# A nanobody against a SnoaL-like domain

The target is a bacterial SnoaL-like domain-containing protein.

Target sequence: MPNPESDRIAIRALIENWALWRDAGDWERFATVWHPVDGWMSATWFQGPAAEFIEQSRRGFDAGVSILHFLGGHTADVVGDRAVAQTKMTISQRASVDGVEVDVTCTGRFYDFLGRHGDSWTIVRRQPIYEKDRLDVVDPSTTLELDADLLRRFPTGYRHLGYLQTKAGFTVKPGLPGLKGEAVERLYQEGEKWLAGSQTAGDPR

Starting nanobody, numbered sequentially like the target: QVQLVESGGALVQPGGSLRLSCAASGFTLSKFTNRWYRQAPGKEREWVAGMVRSRGSTSYEDSVKGRFTISRDDARNTVYLQMNSLKPEDTAVYYCNVADNVEYWGQGTQVTVSS

Predicted complex (target, then binder):
Amino acid sequence: MPNPESDRIAIRALIENWALWRDAGDWERFATVWHPVDGWMSATWFQGPAAEFIEQSRRGFDAGVSILHFLGGHTADVVGDRAVAQTKMTISQRASVDGVEVDVTCTGRFYDFLGRHGDSWTIVRRQPIYEKDRLDVVDPSTTLELDADLLRRFPTGYRHLGYLQTKAGFTVKPGLPGLKGEAVERLYQEGEKWLAGSQTAGDPR
Amino acid sequence: QVQLVESGGALVQPGGSLRLSCAASGFTLSKFTNRWYRQAPGKEREWVAGMVRSRGSTSYEDSVKGRFTISRDDARNTVYLQMNSLKPEDTAVYYCNVADNVEYWGQGTQVTVSS
């Protein structure tokens, strides 16, 4: 018989599967972590239904986009068939910027709204919280000058990730949640509404 | 037997106030997330307010925030919805709901906001 601790274990496993299956290109299994109707992803470079996120991620993976996810500490609040989870994470993306190979490391949290579909937990909405990042040249004997105006388009939490992704041809959304501010405070309020019974997991659209 | 019974619904003029009550028997409200929903004629039931068990926090649907307040009296095992600045759009049957592993609903109480 399920209990709150069993639910927390299942949710943790779901979130770990998300990262490993996505990073491995296991798109068939990756699709199973999402709510099949309501799943929604809000990343720096994509905001939309999970089915579209999966397809765009597959296309990027097949084209050689190098993104990895590293997970850390985890917590979840479970109320009936609903949950809110936070998972420490690092996004590591390698790419070439102006002919120079770089690594961007962006650390923060996955903020996940979860609901049951049948007997399984699924992600209804994921909103990452971007807390800090940095860009390093891979060959320390090289130098790279960054466009300060482009860096200023993005909050400090994903400034270099947004820079890298913009130079790579993606449209990057400004104003996403960071460690502090109105965007992350609204996200916390949406999480409380979700647990309290709101019909939707906030207003991602 | 487990039961939720709403009361306090009435006819009131726009701008008026009402307090709805939901008395629970057969279980302890404070061990559950307590919620209020409403359903207008011909519409789907919609969430109005909730009090989350694990955090003790309250949350509201955007259209009622600042006007409605959910509260609970543990001694009376009763949850309340204080409704101020009522509008015709608030006309509905209001339902009390509790959720954890099991979900219970009350029978509803009618609120009508009309001139």
């Amino acid at each position: 018989m399920p209990n709150p601790e069993s639910d927390r274990i299942a949710i943790r496993a779901l979130i770990e599967n998300w990262a490993l299956w996505r990073d491995a290109g296991d798109w068939e299994r990756f699709a199973t972590v999402w709510h099949p109707v309501d799943g929604w992803m809000s990343a720096t470079w994509f905001q939309g239904p999970a089915a579209e996120f999966i397809e765009q991620s597959r296309r990027g993976f097949d084209a050689g986009v190098s993104i990895l996810h590293f997970l850390g500490g985890h917590t979840a609040d479970v109320v009936g068939d609903r949950a809110v989870a936070q998972t420490k994470m690092t996004i590591s993306q390698r790419a070439s910027v102006d002919g120079v190979e770089v690594d961007v490391t962006c650390t923060g949290r996955f903020y996940d709204f979860l609901g049951r579909h049948g007997d399984s937990w699924t992600i209804v909405r994921r909103q990452p919280i971007y807390e800090k990042d940095r860009l390093d040249v891979v060959d320390p004997s090289t130098t790279l000058e960054l466009d300060a105006d482009l860096l200023r388009r993005f909050p400090t939490g994903y400034r270099h990730l947004g820079y890298l992704q913009t130079k790579a041809g993606f449209t990057v959304k400004p104003g996403l949640p960071g460690l502090k501010g109105e965007a992350v405070e609204r996200l916390y309020q949406e999480g409380e509404k979700w647990l309290a019974g709101s019909q939707t997991a906030g207003d991602p659209r | 037997q487990v039961q939720l019974v709403e009361s306090g619904g009435a006819l009131v003029q726009p701008g008026g106030s009402l307090r709805l009550s939901c008395a629970a028997s057969g279980f302890t409200l404070s061990k559950f997330t307590n919620r209020w929903y409403r359903q207008a004629p011909g519409k789907e039931r919609e969430w109005v307010a909730g009090m989350v068990r694990s955090r003790g926090s309250t949350s509201y649907e955007d259209s009622v925030k600042g006007r409605f307040t959910i509260s609970r009296d543990d001694a009376r095992n009763t949850v309340y919805l204080q409704m101020n600045s009522l509008k015709p759009e608030d006309t509905a049957v209001y339902y009390c709901n509790v959720a954890d592993n099991v979900e219970y609903w009350g029978q509803g109480t009618q609120v009508t906001v009309s001139s």

All structures here are modeled, and every effect on binding is a prediction drawn from them, not a measurement.

## CDR3 and the target's N-terminus

Modeling suggests that, with A99V, D100N and N101Y in CDR3, the binder gains affinity for the target. Asn101 has no steady contact, whereas the larger Tyr101 packs on the target's Pro2, Asn3 and Pro4 and hydrogen-bonds to its Asp7. Asn100 forms a backbone-to-backbone hydrogen bond with target Gly80, which Asp100 only grazes. Val99 touches the target lightly, much as alanine does, and the binder's Arg35 stops packing on target Gly197. The new CDR3 contacts plausibly explain the gain, though no mutation is tested alone. This design becomes the baseline.

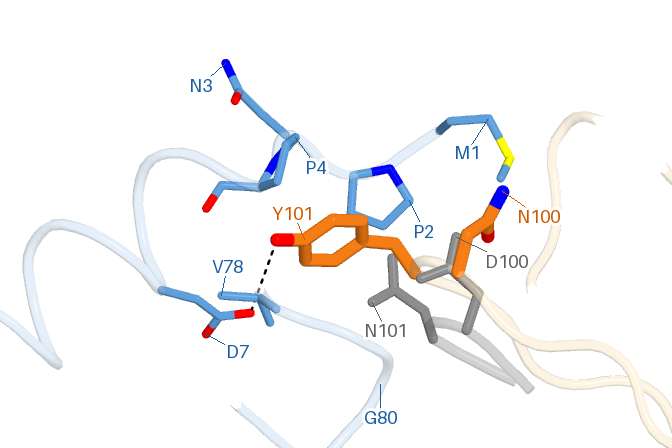
N101Y and D100N beside target Pro2, Asn3, Pro4, Asp7 and Gly80, with old side chains gray, new ones orange and target residues blue. These views use one predicted model apiece and draw its polar contacts as dashes; the discussion ignores those that don't recur across predictions.

## The CDR loops against the strands and C-terminal helix

R35G and S57T, placed in the baseline, shift predicted binding sharply for the worse. Arg35, in CDR1, lies close to the like-charged target Arg82, while Ser57, in CDR2, hydrogen-bonds to target Glu192. Removing a repulsion might seem helpful, but the model cannot place this variant reliably, so its contacts are unknown.

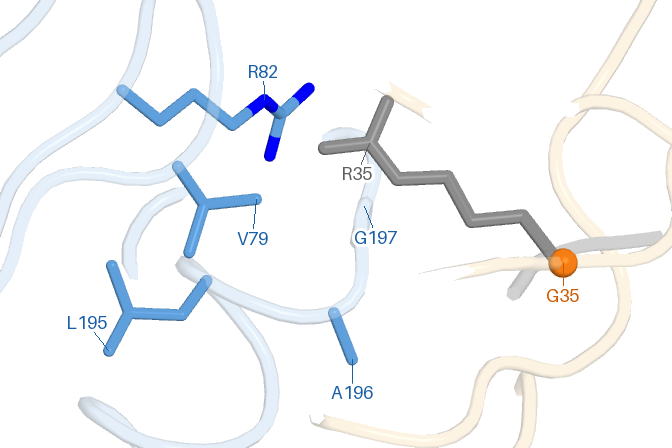
R35G overlaid on the earlier pose, near target Val79, Arg82 and Ala196.

The predicted outcome of K31D, S54G and V102G is a large loss of binding, with no dependable pose. The binder's Lys31 and Val102 have no steady target contact, and Ser54 only brushes target Asp77. Glycines may loosen the loops, but the contacts do not explain the loss.

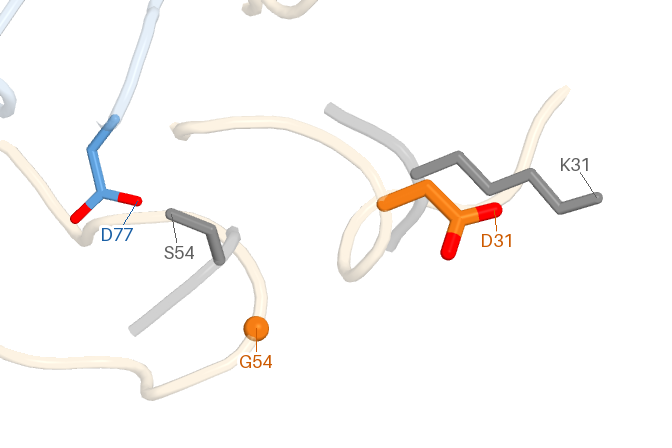
S54G and K31D, shown with target Asp77.

R55Y with Y101W is a probable severe impairment. The binder's Arg55 forms salt bridges with target Asp77 and Glu192, which neutral tyrosine cannot reproduce. Tryptophan at 101 stays aromatic but lacks the hydroxyl suited to target Asp7. Either change could account for the failure to settle on the target.

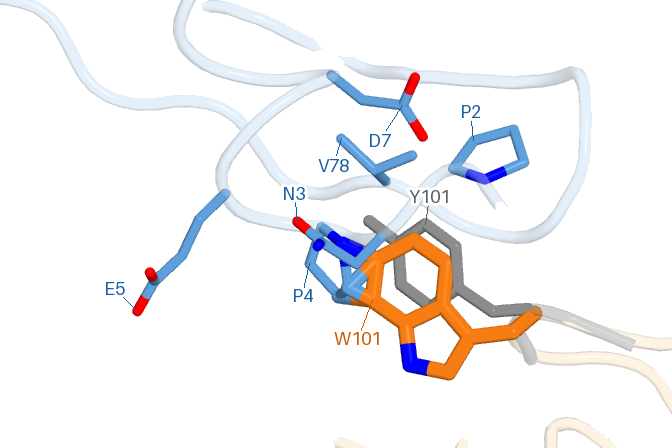
Y101W beside target Pro2, Asn3, Pro4 and Asp7.

Per the model, R35W and S54N probably lower affinity greatly. Tryptophan removes the charge facing target Arg82 but puts a rigid ring in place of a flexible chain, while asparagine alters a marginal contact with target Asp77. No convincing complex emerges.

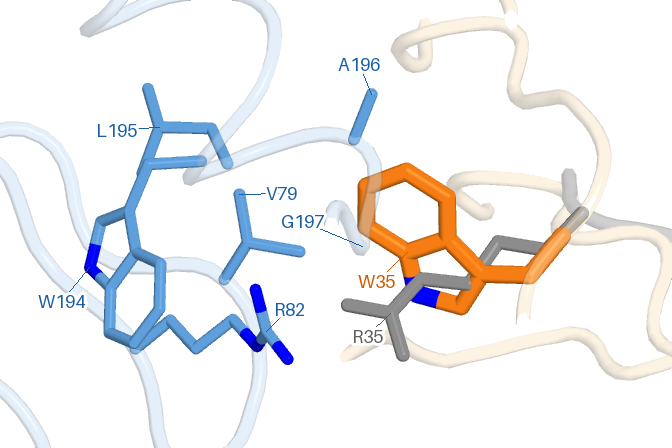
R35W overlaid on the earlier pose, near target Arg82, Leu195 and Ala196.

Modeling suggests that, with R35A and V102L, the binder loses much of its affinity and has no clear placement. Val102 makes no steady contact, which casts suspicion on position 35. In the starting design, Arg35 also packs on target Ala196 and hydrogen-bonds to its backbone, so its value may outweigh the nearby like charge.

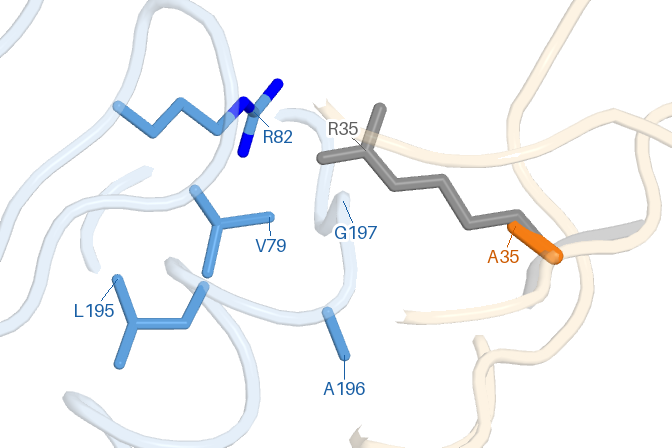
R35A overlaid on the earlier pose, near target Val79, Arg82 and Ala196.

G50S and V52L, introduced into the baseline's CDR2, are predicted to shift binding very unfavorably. Gly50 just touches target Ala196, and Val52 packs on Leu195 and Ala196 in the same helix. Both mutations add bulk and may crowd this surface, though the pose is too uncertain to show it.

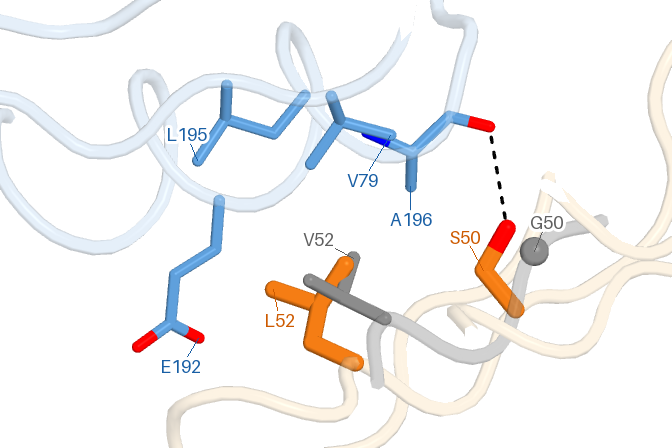
V52L and G50S beside target Leu195 and Ala196.

The computed outcome of R35Y, G50S and Y101R is a steep loss of binding. Arginine at 101 could in principle pair with target Asp7, but it gives up the ring that lies on the target's prolines. With the binder's positions facing Arg82 and Ala196 also changed, and no reliable pose, the cause cannot be isolated.

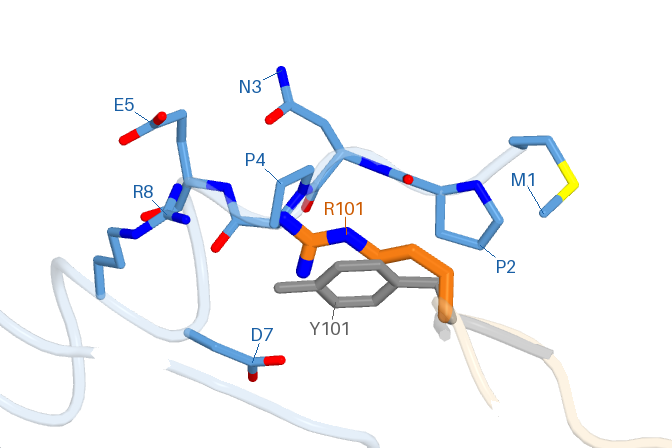
Y101R overlaid on the earlier pose, near target Pro2, Pro4 and Asp7.

## CDR2, CDR3 and the acidic patch

For R55H, S57Y and V102F, the forecast is major impairment, with no defined binding mode. Val102 has no steady contact to lose, but Arg55 and Ser57 both engage target Glu192. Histidine is shorter than arginine and mostly neutral, and tyrosine moves the hydroxyl far from where serine holds it. As with R55Y, lost charge pairing is a plausible contributor.

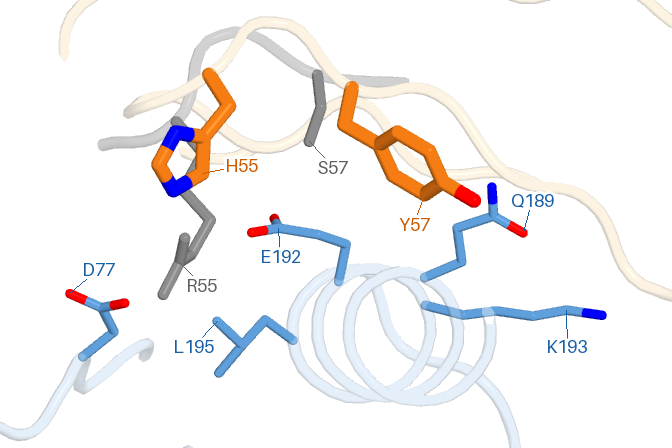
R55H and S57Y beside target Asp77 and Glu192.

Per the model, S57T, V102R and E103S probably cut affinity sharply, leaving the binder's position unresolved. Threonine keeps a hydroxyl for target Glu192, though its methyl group might disturb the geometry. The other mutations make CDR3 more positive at sites without steady contacts. S57T has now appeared in two poor designs, but never alone.

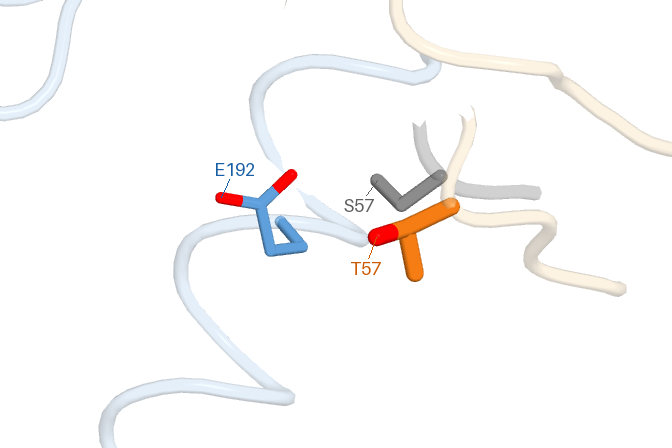
S57T beside target Glu192.

## Position 35 and the surface around Val79

Modeling suggests that, with R35L, V99D and N100D, affinity falls steeply and no trustworthy pose remains. Leucine drops the charge near target Arg82. Asp99 puts a carboxylate where valine grazes the nonpolar target Val79 and Gly80, which may be costly. Asp100 restores the starting residue, which lacked the backbone bond to Gly80.

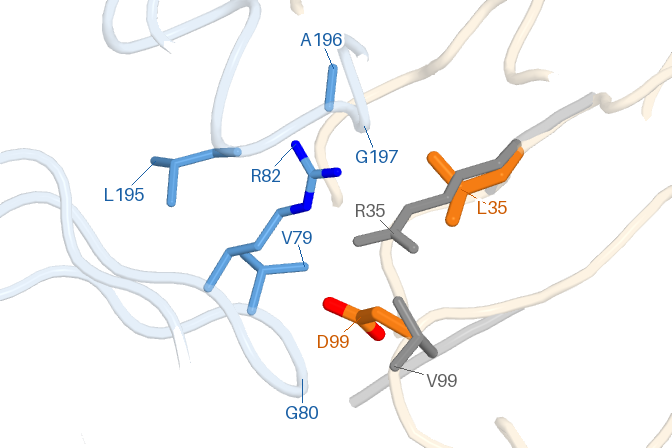
V99D and R35L overlaid on the earlier pose, near target Val79, Gly80 and Arg82.

R35K and G50F, placed in the baseline, move predicted binding strongly in the unfavorable direction. Lysine preserves the charge near target Arg82 but lacks arginine's broad hydrogen-bonding group. Phenylalanine adds a ring where glycine meets target Ala196, so crowding, suspected with G50S, could also explain why no stable placement is found.

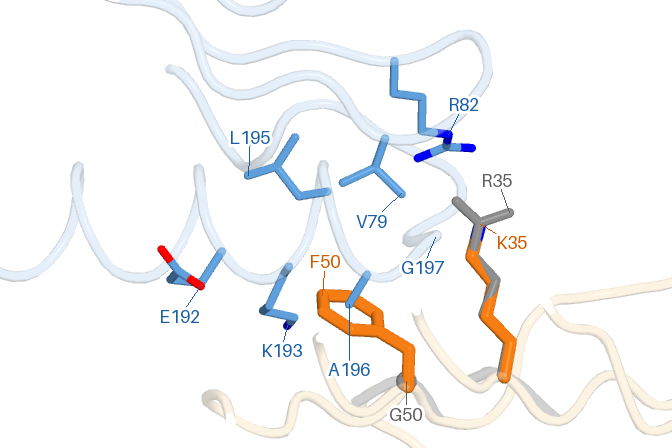
R35K and G50F overlaid on the earlier pose, near target Arg82, Lys193 and Ala196.

The predicted outcome of R35M, V99A and Y101M is a heavy loss of binding, without a credible complex. Methionine mimics arginine's long chain but not its polar tip. At 101 it offers neither tyrosine's ring for target Pro4 nor its hydroxyl for Asp7, while Ala99 trims a light contact with target Val79 and Gly80.

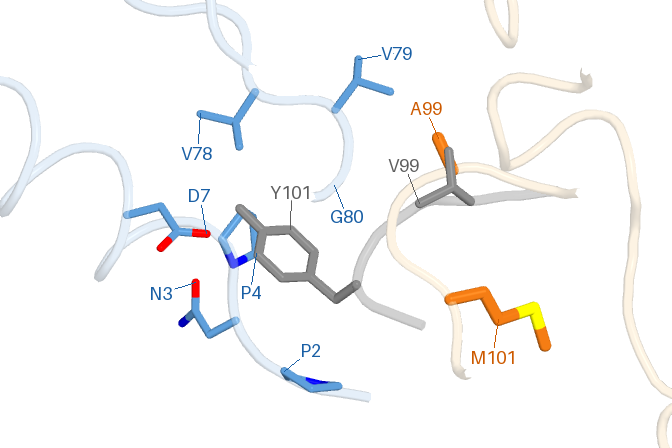
Y101M and V99A overlaid on the earlier pose, near target Pro4, Asp7 and Val79.

T33V with R35F, both in CDR1, is a probable serious impairment. Thr33 packs on target Val79, and the similarly shaped valine should suit that neighbor. Replacing the arginine near target Arg82 therefore seems the likelier cause, although the model offers no firm pose to check.

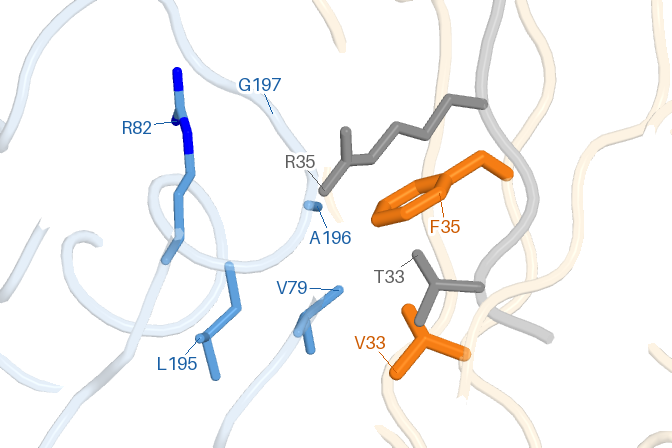
R35F and T33V beside target Val79, Arg82 and Ala196.

Per the model, F32L, R35N and S59F probably weaken affinity greatly. Phe32 has no steady contact, Asn35 is much shorter than the arginine facing target Arg82, and Phe59 replaces a serine that packs on target Lys193. The complex is too poorly defined to judge the new ring separately. None of these mutations is kept.

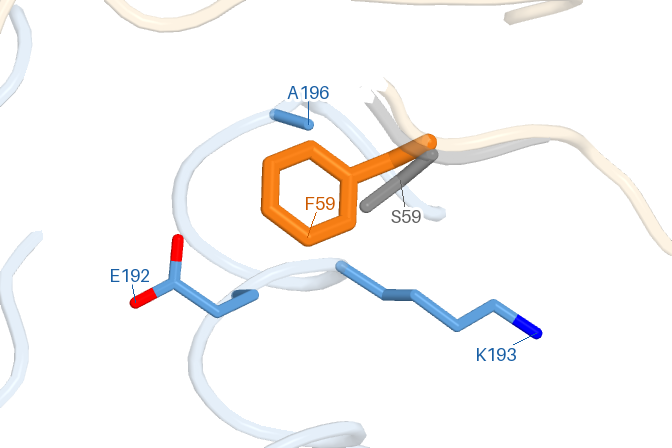
S59F overlaid on the earlier pose, near target Glu192, Lys193 and Ala196.

## The loop periphery and the flank of CDR2

Modeling suggests that, with L29I in CDR1 and R53Y in CDR2, the binder gains affinity. Neither position contacts the target steadily, before or after. Elsewhere, the framework's Arg45 regains a backbone hydrogen bond to target Gln199 seen in the starting design. The effect may be indirect, since contacts at the mutated sites do not explain it. Both mutations enter the baseline.

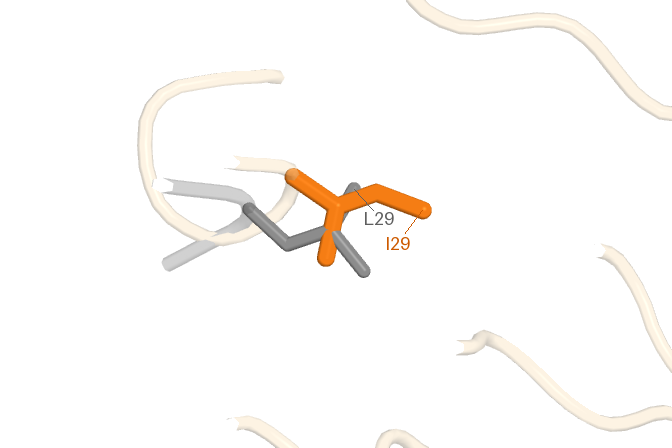
L29I, with no target residue close enough to be drawn.

T58G and S59Y, placed in this new baseline, shift predicted binding favorably. Ser59 packs only on target Lys193, whereas Tyr59 lies along the helix against Glu192, Lys193 and Ala196 and hydrogen-bonds to Gln189. Position 58 has no steady contact in either form. The binder loses the hydrogen bonds from Arg45 to Gln199, Ser57 to Glu192 and Tyr101 to Asp7.

Broader helix coverage probably outweighs those losses, though Gly58 may contribute. The contrast with S59F does not prove that the hydroxyl is essential, because that design also replaces Arg35. Both mutations are kept.

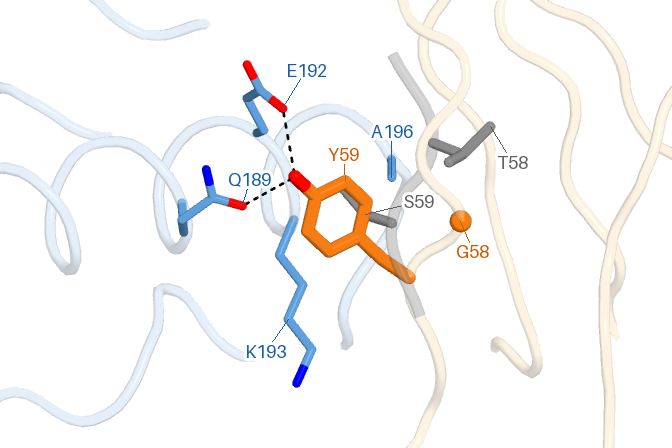
S59Y and T58G beside target Gln189, Glu192, Lys193 and Ala196.

## The assembled interface

The best design combines L29I, R53Y, T58G, S59Y, A99V, D100N and N101Y. It is predicted to bind far better than the start, with moderate confidence in the modeled interface.

Final sequence: QVQLVESGGALVQPGGSLRLSCAASGFTISKFTNRWYRQAPGKEREWVAGMVYSRGSGYYEDSVKGRFTISRDDARNTVYLQMNSLKPEDTAVYYCNVVNYVEYWGQGTQVTVSS

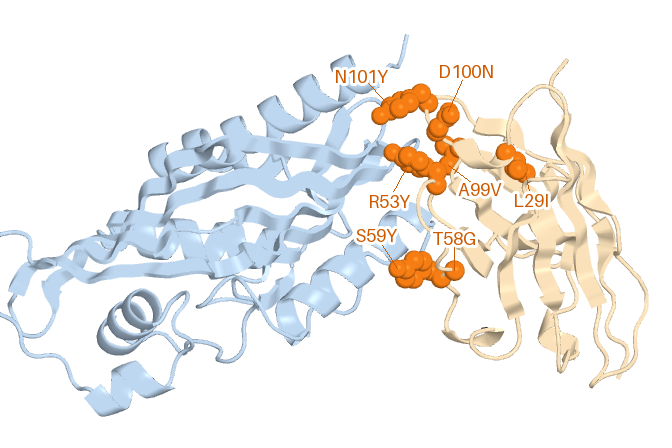
The whole final complex, with the target pale blue, the binder pale orange and side chains that differ from the start as orange spheres.

The predictions favor a binder that covers the target's helix from Gln189 to Ala196. The binder's Trp47 and Val52 supply nonpolar packing around Ala196, and Tyr59 adds a ring with a hydrogen-bonding tip. Complementary charges flank them: Arg55 for target Glu192, and Asp62 for target Lys193. Beside the helix, the compact Thr33 packs on target Val79, Asn100 bonds to Gly80 through its backbone, and Tyr101 rests on Asn3 and Pro4.

The predictions also favor keeping Arg35, which packs on target Ala196 despite the nearby Arg82. Every design that replaces it fares far worse, whether the substitute is small, aromatic, aliphatic, polar or basic. They likewise argue against adding bulk at 50 and 52, removing the charge at 55, or replacing Ser57, Tyr101 or Val102. Each of these cautions rests on combined mutations, so none is established for a single position.